Mutating an antibody Fv against a Planococcus molybdate metabolism regulator

The target is the molybdate metabolism regulator from Planococcus, possibly a single domain of it: MEKSLVCITAYSNKFWKIKAQGNVFIVLYGKIGSGGSVNTKEFPSEELCLKEAYKLIDSKLKKGYRESDQEEEWSSRFSQKLDNLK

The starting Fv, its heavy (HC) and light (LC) chains each numbered sequentially, is: VH: QVQLVQSGGEVKKPGASVKVSCKASGYTFTYADISWVRQAPGQGLEWMGWIDTYNGLINYEQKFQGRVTMTTDTSTGTAYMELRSLTSDDTAVYYCARELDLQFYDDKVDGFDVWGQGTTVTVSS VL: DIQLTQSPDSLAVSLGERATINCKSSQSLHRSGSGLDYLAWYQQKPGQPPKLLIYWASTRYSGVPDRFSGSGSGTDFTLTISSLQAEDVAVYYCQQLYRAPYTFGGGTKVDIK

Folding the sequences together gives this model.
Amino acid sequence: MEKSLVCITAYSNKFWKIKAQGNVFIVLYGKIGSGGSVNTKEFPSEELCLKEAYKLIDSKLKKGYRESDQEEEWSSRFSQKLDNLK
Amino acid sequence: QVQLVQSGGEVKKPGASVKVSCKASGYTFTYADISWVRQAPGQGLEWMGWIDTYNGLINYEQKFQGRVTMTTDTSTGTAYMELRSLTSDDTAVYYCARELDLQFYDDKVDGFDVWGQGTTVTVSS
Amino acid sequence: DIQLTQSPDSLAVSLGERATINCKSSQSLHRSGSGLDYLAWYQQKPGQPPKLLIYWASTRYSGVPDRFSGSGSGTDFTLTISSLQAEDVAVYYCQQLYRAPYTFGGGTKVDIK
């Protein structure tokens, strides 16, 4: 499961991306055009991981983030960050 | 021991500005958003806006757009709200309140779990 | 903007009896992704800031007594105090956190009868 969100306003130019694989999800976020920061969380099950991931997605949507079709760009950054944490 | 401590009450004349501070302690400041809420005498709660303390994202309620500025100082863990062009209708208690950013916390709360003590702003001629 | 209508405006309940407060939203507060309803309940006593009681419609905040419960979904929500205590005399507010602006209900004053 994977979602990419952006918040672009007169005051903000931010991205937020999440990928859930098995019982782990990874979040990549920051200013659009930057390398960003990473957050990871592990859960006892895939089901709980997805539930918690959707809570995060909803928390960003309610702040004014919206879905973006910008895919693939973060896949390389995601894989590299994940390898550094394993 | 998590707390938000606000600056003292102020008396202002119409047309002036007020800047209220809200100092956070007992938690990582950038891990929670700060909202500002006001309450006129004998009235209910009115949400004014919030600031994301991590990335600087701002969301102001439309009626305050153009009159309000919300800022933070991450080095001191302090949020600020400035309201300009005051009128007597702005007489109220002004609260800051935090909402935990679910990204940074394992135990989730999706509400305003910690409030400042309130700052009374009185606008009179 | 999402409007919240609380009822009643005031309520008098005998000590130890049940108090019931309603909150109606002008649109659904349910998000299908999380499966949650984004409604919170607060208690406010004179001269004090509000205190969080309930979030996600039915989740009790840490340290809140078991006599406080929230229920409902979509547009219709209820705060119940199962056995009213003297310290429960306050004004109660609902708030939606579905989408900014994070509007509040008008409040319900609860008194001992």

Every structure and effect on binding here is a computational prediction, not a measurement.

1. Problem: What does LC Ser34 to Thr do to the predicted strength of the complex? Solution: It weakens it greatly. In CDR-L1, Ser34 rests against target Lys55 and hydrogen-bonds to Asp58, both on a helix. The mutant cannot be placed reliably, so its contacts are unknown, but threonine's extra methyl may crowd this spot. The starting design remains the parent sequence.

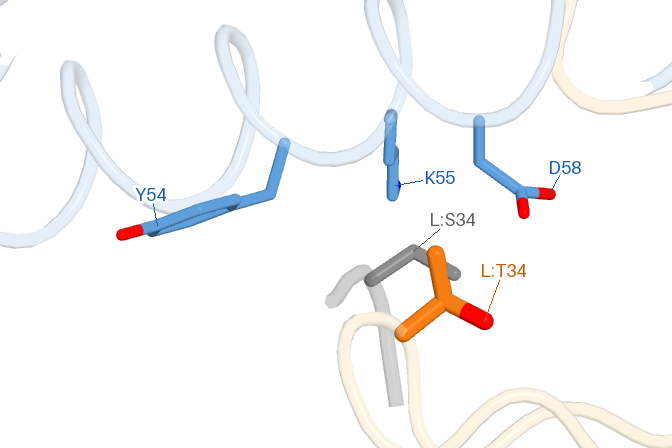
LC Ser34 to Thr, with the old side chain gray, the new one orange, and target Tyr54, Lys55 and Asp58 blue. These views use one predicted model apiece and draw its polar contacts as dashes; some don't hold up in repeat predictions, and the text doesn't count them.

2. Problem: After HC Asp33 to Thr, how well does this binder bind? Solution: Probably less well than before. Asp33, in CDR-H1, forms a salt bridge with target Lys63. The mutant's pose is uncertain, but neutral threonine cannot replace that charge pairing, a likely reason for the decline. The mutation is dropped.

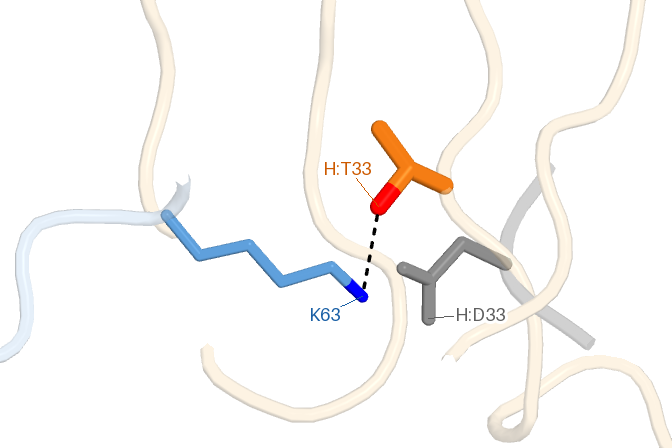
HC Asp33 to Thr, with target Lys63.

3. Problem: Is the HC Asp52 to Glu mutant predicted to be a stronger or weaker binder than the parent sequence? Solution: A stronger binder. In CDR-H2, aspartate pairs with target Lys63. Glutamate keeps that bridge, adds one to Lys60 and hydrogen-bonds to Tyr65, while HC Tyr54 also bonds to Lys60. The same charge on a longer arm apparently suits this basic patch. This becomes the parent sequence.

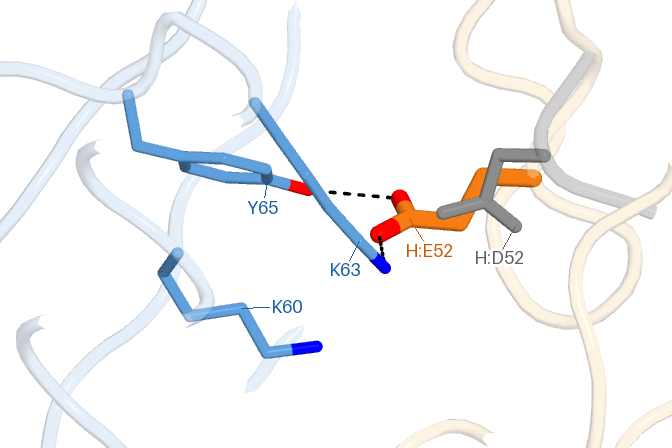
HC Asp52 to Glu, with target Lys60, Lys63 and Tyr65.

4. Problem: Do HC Glu99 to Tyr and HC Asp106 to Tyr together give the target a stronger partner? Solution: No, a predicted equivalent. In CDR-H3, Tyr99 replaces a salt bridge to target Lys62 with a hydrogen bond and packing. Tyr106 gives up the bridge to target Lys41 and finds no lasting partner. Either neither bridge is essential or the effects cancel. Neither mutation is kept.

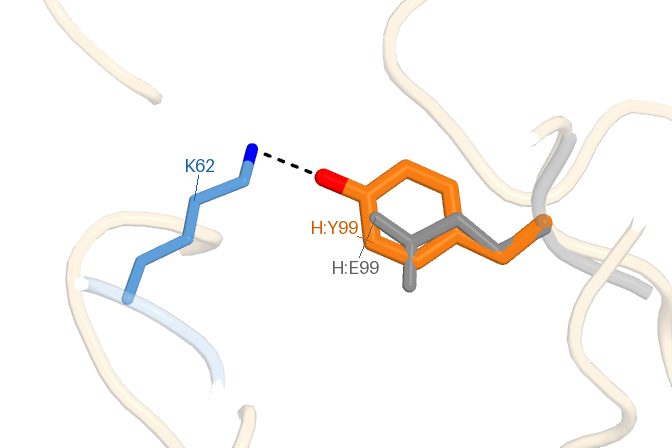
HC Glu99 to Tyr, with target Lys62.

5. Problem: Would HC Glu99 to Trp likely compromise the binder's hold? Solution: Unlikely; the predicted hold stays about the same. Tryptophan trades the bridge to target Lys62 for packing against Lys62 and Lys63, while HC Glu52 and HC Asp101 lose their bridges to Lys63. A ring lying along the lysines' hydrocarbon stems may offset those losses. Glu99 stays.

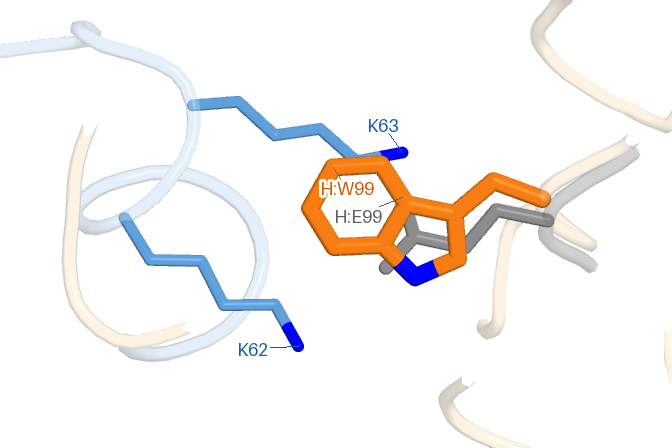
HC Glu99 to Trp, with target Lys62 and Lys63.

6. Problem: If the LC Arg31 to Lys mutant were made, would it lose grip on the target? Solution: Yes, its grip is expected to loosen. In CDR-L1, arginine lies across target Asp58, Leu61 and Lys62, whereas lysine touches only Asp58. Both are positive, so arginine's reach and broad, flat tip probably matter. Arg31 stays.

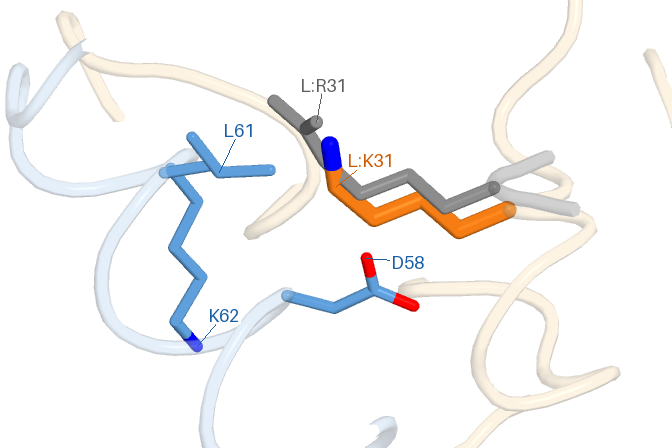
LC Arg31 to Lys, with target Asp58, Leu61 and Lys62.

7. Problem: What does HC Glu52 to Asn do to the predicted strength of the complex? Solution: It weakens it sharply. Glutamate engages target Lys60, Lys63 and Tyr65; the mutant yields no trustworthy pose. Asparagine is about the size of the original aspartate but uncharged, suggesting that this position needs an acid. Glu52 stays.

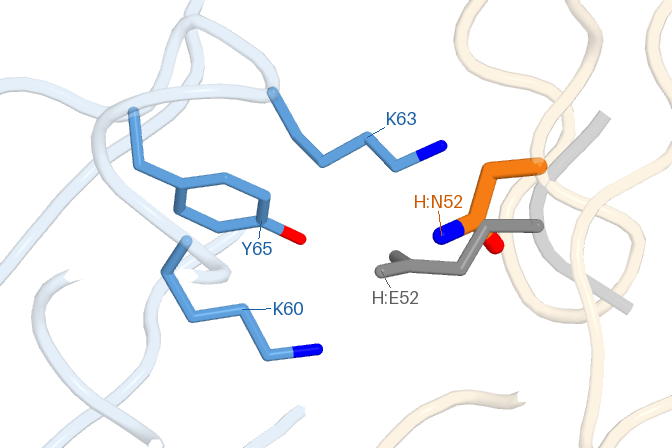
HC Glu52 to Asn, with target Lys60, Lys63 and Tyr65.

8. Problem: After HC Ile58 to Asn and HC Asp101 to Tyr, how well does this binder bind? Solution: Probably about as well as before. Position 58, in CDR-H2, stops engaging target Tyr11 and Ser12, and position 101, in CDR-H3, abandons Lys60 and Lys63. HC Glu52 also loses both lysines, though HC Glu99 picks up Lys63. The contacts do not explain why so much loss is tolerated. Neither mutation is kept.

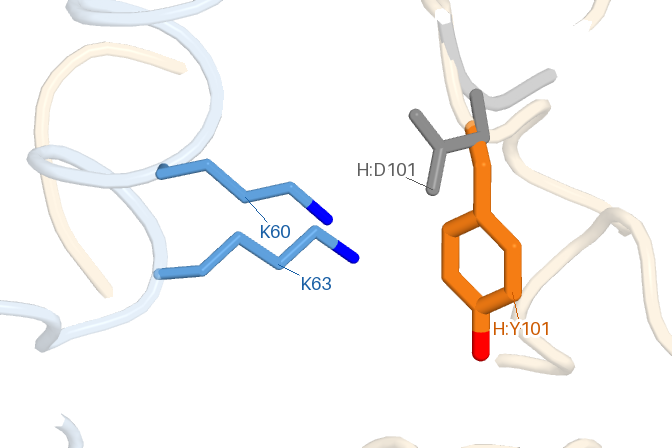
HC Asp101 to Tyr, with target Lys60 and Lys63.

9. Problem: Is the LC Trp56 to Tyr mutant predicted to be a stronger or weaker binder than the parent sequence? Solution: Neither; it is about equivalent. In CDR-L2, tryptophan only grazes target Lys55, and tyrosine settles against it more fully. Either ring seems adequate beside this lysine. Trp56 stays.

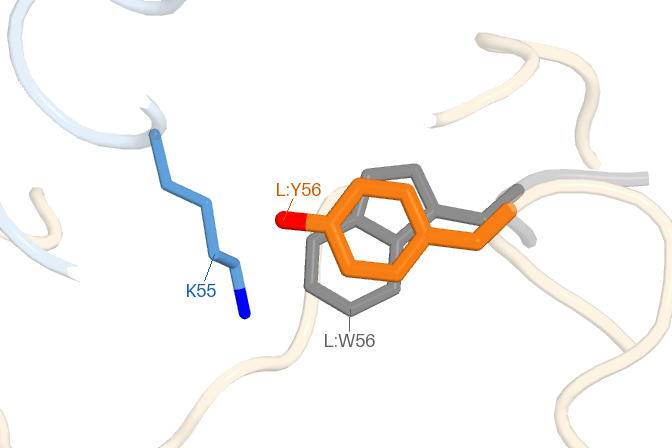
LC Trp56 to Tyr, with target Lys55.

10. Problem: Does HC Leu57 to Glu give the target a stronger partner? Solution: Yes, a stronger one is predicted. This CDR-H2 leucine touches target Cys7, Ser12, Lys14 and Tyr65. Glutamate still lies against the strand residues Ser12 and Lys14, but adds a hydrogen bond to the serine and a salt bridge to the lysine. HC Glu52 also pairs with Lys14, releasing Lys60 and Tyr65. An acid seems to suit this polar surface better than leucine. This becomes the parent sequence.

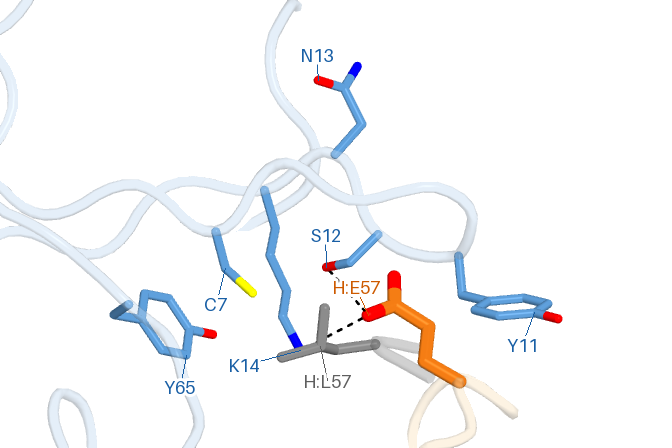
HC Leu57 to Glu, with target Cys7, Ser12, Lys14 and Tyr65 among the residues shown.

11. Problem: Would HC Asn55 to Asp with LC Tyr102 to Trp likely compromise the binder's hold? Solution: Unlikely; the hold would probably tighten. In CDR-H2, Asp55 turns a glancing contact with target Lys14 into a salt bridge. In CDR-L3, the larger Trp102 lies against target Lys62 and Lys63, which tyrosine only brushes. HC Glu99 gains a bridge to Lys63 as HC Glu52 loses its own. Either mutation or both could be responsible, and both enter the parent sequence.

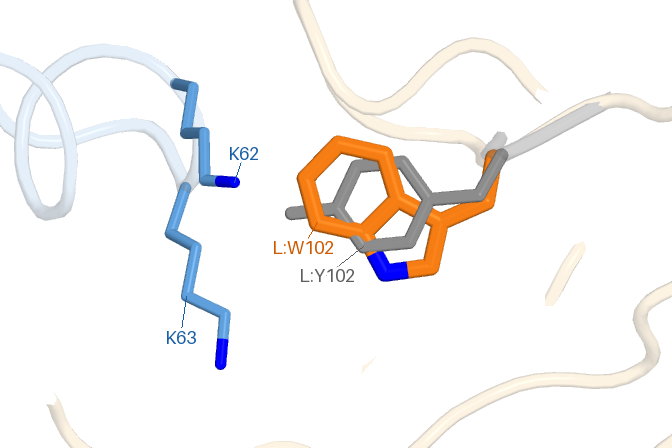
LC Tyr102 to Trp, with target Lys62 and Lys63.

12. Problem: If a mutant with HC Asp107 to Asn and LC Arg31 to Lys were made, would it lose grip? Solution: Yes, its predicted grip loosens. Position 107, in CDR-H3, has no persistent target contact either way. Lys31 again keeps target Asp58 but misses Leu61 and Lys62. Mutant 6 makes lysine the likelier cause, though removing an acid may contribute. Both are dropped.

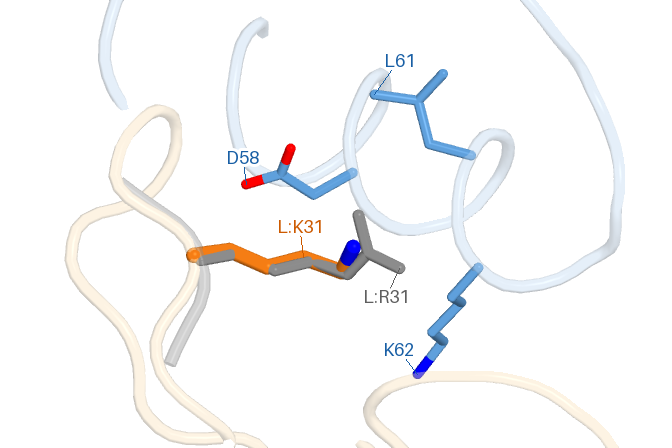
LC Arg31 to Lys, with target Asp58, Leu61 and Lys62.

13. Problem: What does HC Asp33 to Lys do to the predicted strength of the complex? Solution: It weakens it severely. The bridge to target Lys63 gives way to neighbouring positive charges, and HC Glu99 loses its bridge there too. Repulsion probably compounds the loss of attraction inferred for threonine. Asp33 stays.

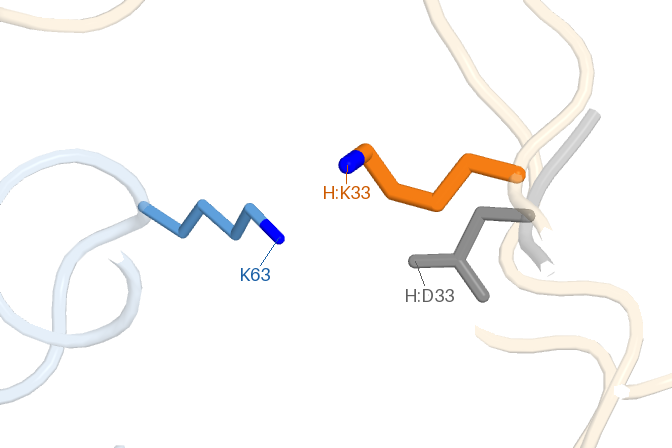
HC Asp33 to Lys, with target Lys63.

14. Problem: After HC Tyr54 to Met and LC Arg31 to His, how well does this binder bind? Solution: Probably far less well. In CDR-H2, methionine loses the ring's contact with target Tyr29. The shorter His31 retains only target Asp58, and LC Ser34 loses its backbone bond to that residue. Lost packing at both sites is a plausible cause, but their shares cannot be separated. Both are dropped.

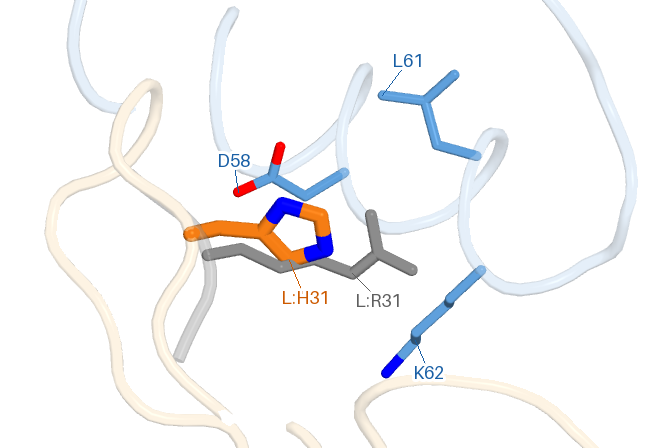
LC Arg31 to His, with target Asp58, Leu61 and Lys62.

15. Problem: Is the mutant with HC Glu99 to Gly and LC Arg31 to Glu predicted to be stronger or weaker than the parent sequence? Solution: Much weaker. No dependable pose emerges. Glycine has no side chain to bridge to target Lys63 or pack as the aromatics did, and Glu31 would bring an acid near target Asp58. Either could be at fault, and neither is kept.

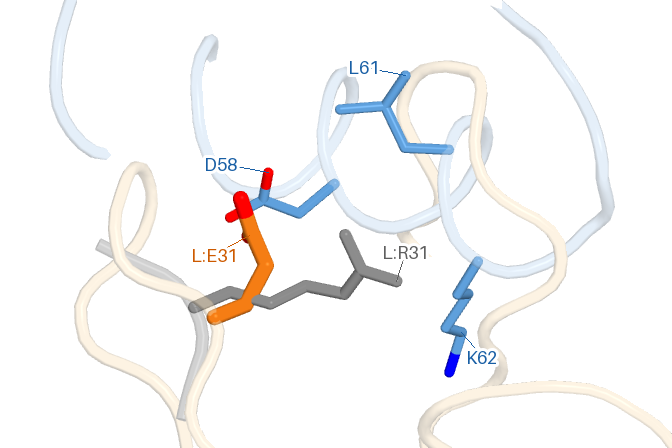
LC Arg31 to Glu, laid onto the parent sequence's pose, with target Asp58, Leu61 and Lys62.

The best design is mutant 11, carrying HC Asp52 to Glu, HC Asn55 to Asp, HC Leu57 to Glu and LC Tyr102 to Trp. It is predicted to bind far better than the start, with moderate confidence in the modelled interface.

Its sequence is: VH: QVQLVQSGGEVKKPGASVKVSCKASGYTFTYADISWVRQAPGQGLEWMGWIETYDGEINYEQKFQGRVTMTTDTSTGTAYMELRSLTSDDTAVYYCARELDLQFYDDKVDGFDVWGQGTTVTVSS VL: DIQLTQSPDSLAVSLGERATINCKSSQSLHRSGSGLDYLAWYQQKPGQPPKLLIYWASTRYSGVPDRFSGSGSGTDFTLTISSLQAEDVAVYYCQQLYRAPWTFGGGTKVDIK

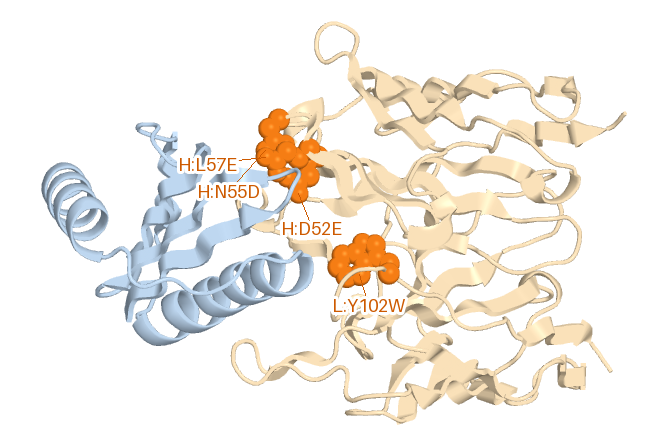
The final complex, with the target pale blue, the binder pale orange and side chains that differ from the start as orange spheres.

The predictions favor meeting this lysine-rich target with acids: aspartate at HC 33 for target Lys63, and glutamates at HC 52 and 57 for target Lys14. HC Asp55 beside Lys14 and LC Trp102 against Lys62 and Lys63 are favored as a pair. Along the target helix, they favor the long LC Arg31 across Asp58, Leu61 and Lys62, and the small LC Ser34 at Asp58. HC Tyr54 against target Tyr29 is worth keeping, though never tested alone.

Aromatic replacements at HC 99 and LC 56, and at HC 101 and 106 in paired mutants, bring no clear predicted gain or loss. The predictions argue against removing the charge at HC 33 or 52, placing a positive residue beside target Lys63, adding a branch at LC 34, or replacing LC Arg31, even with lysine.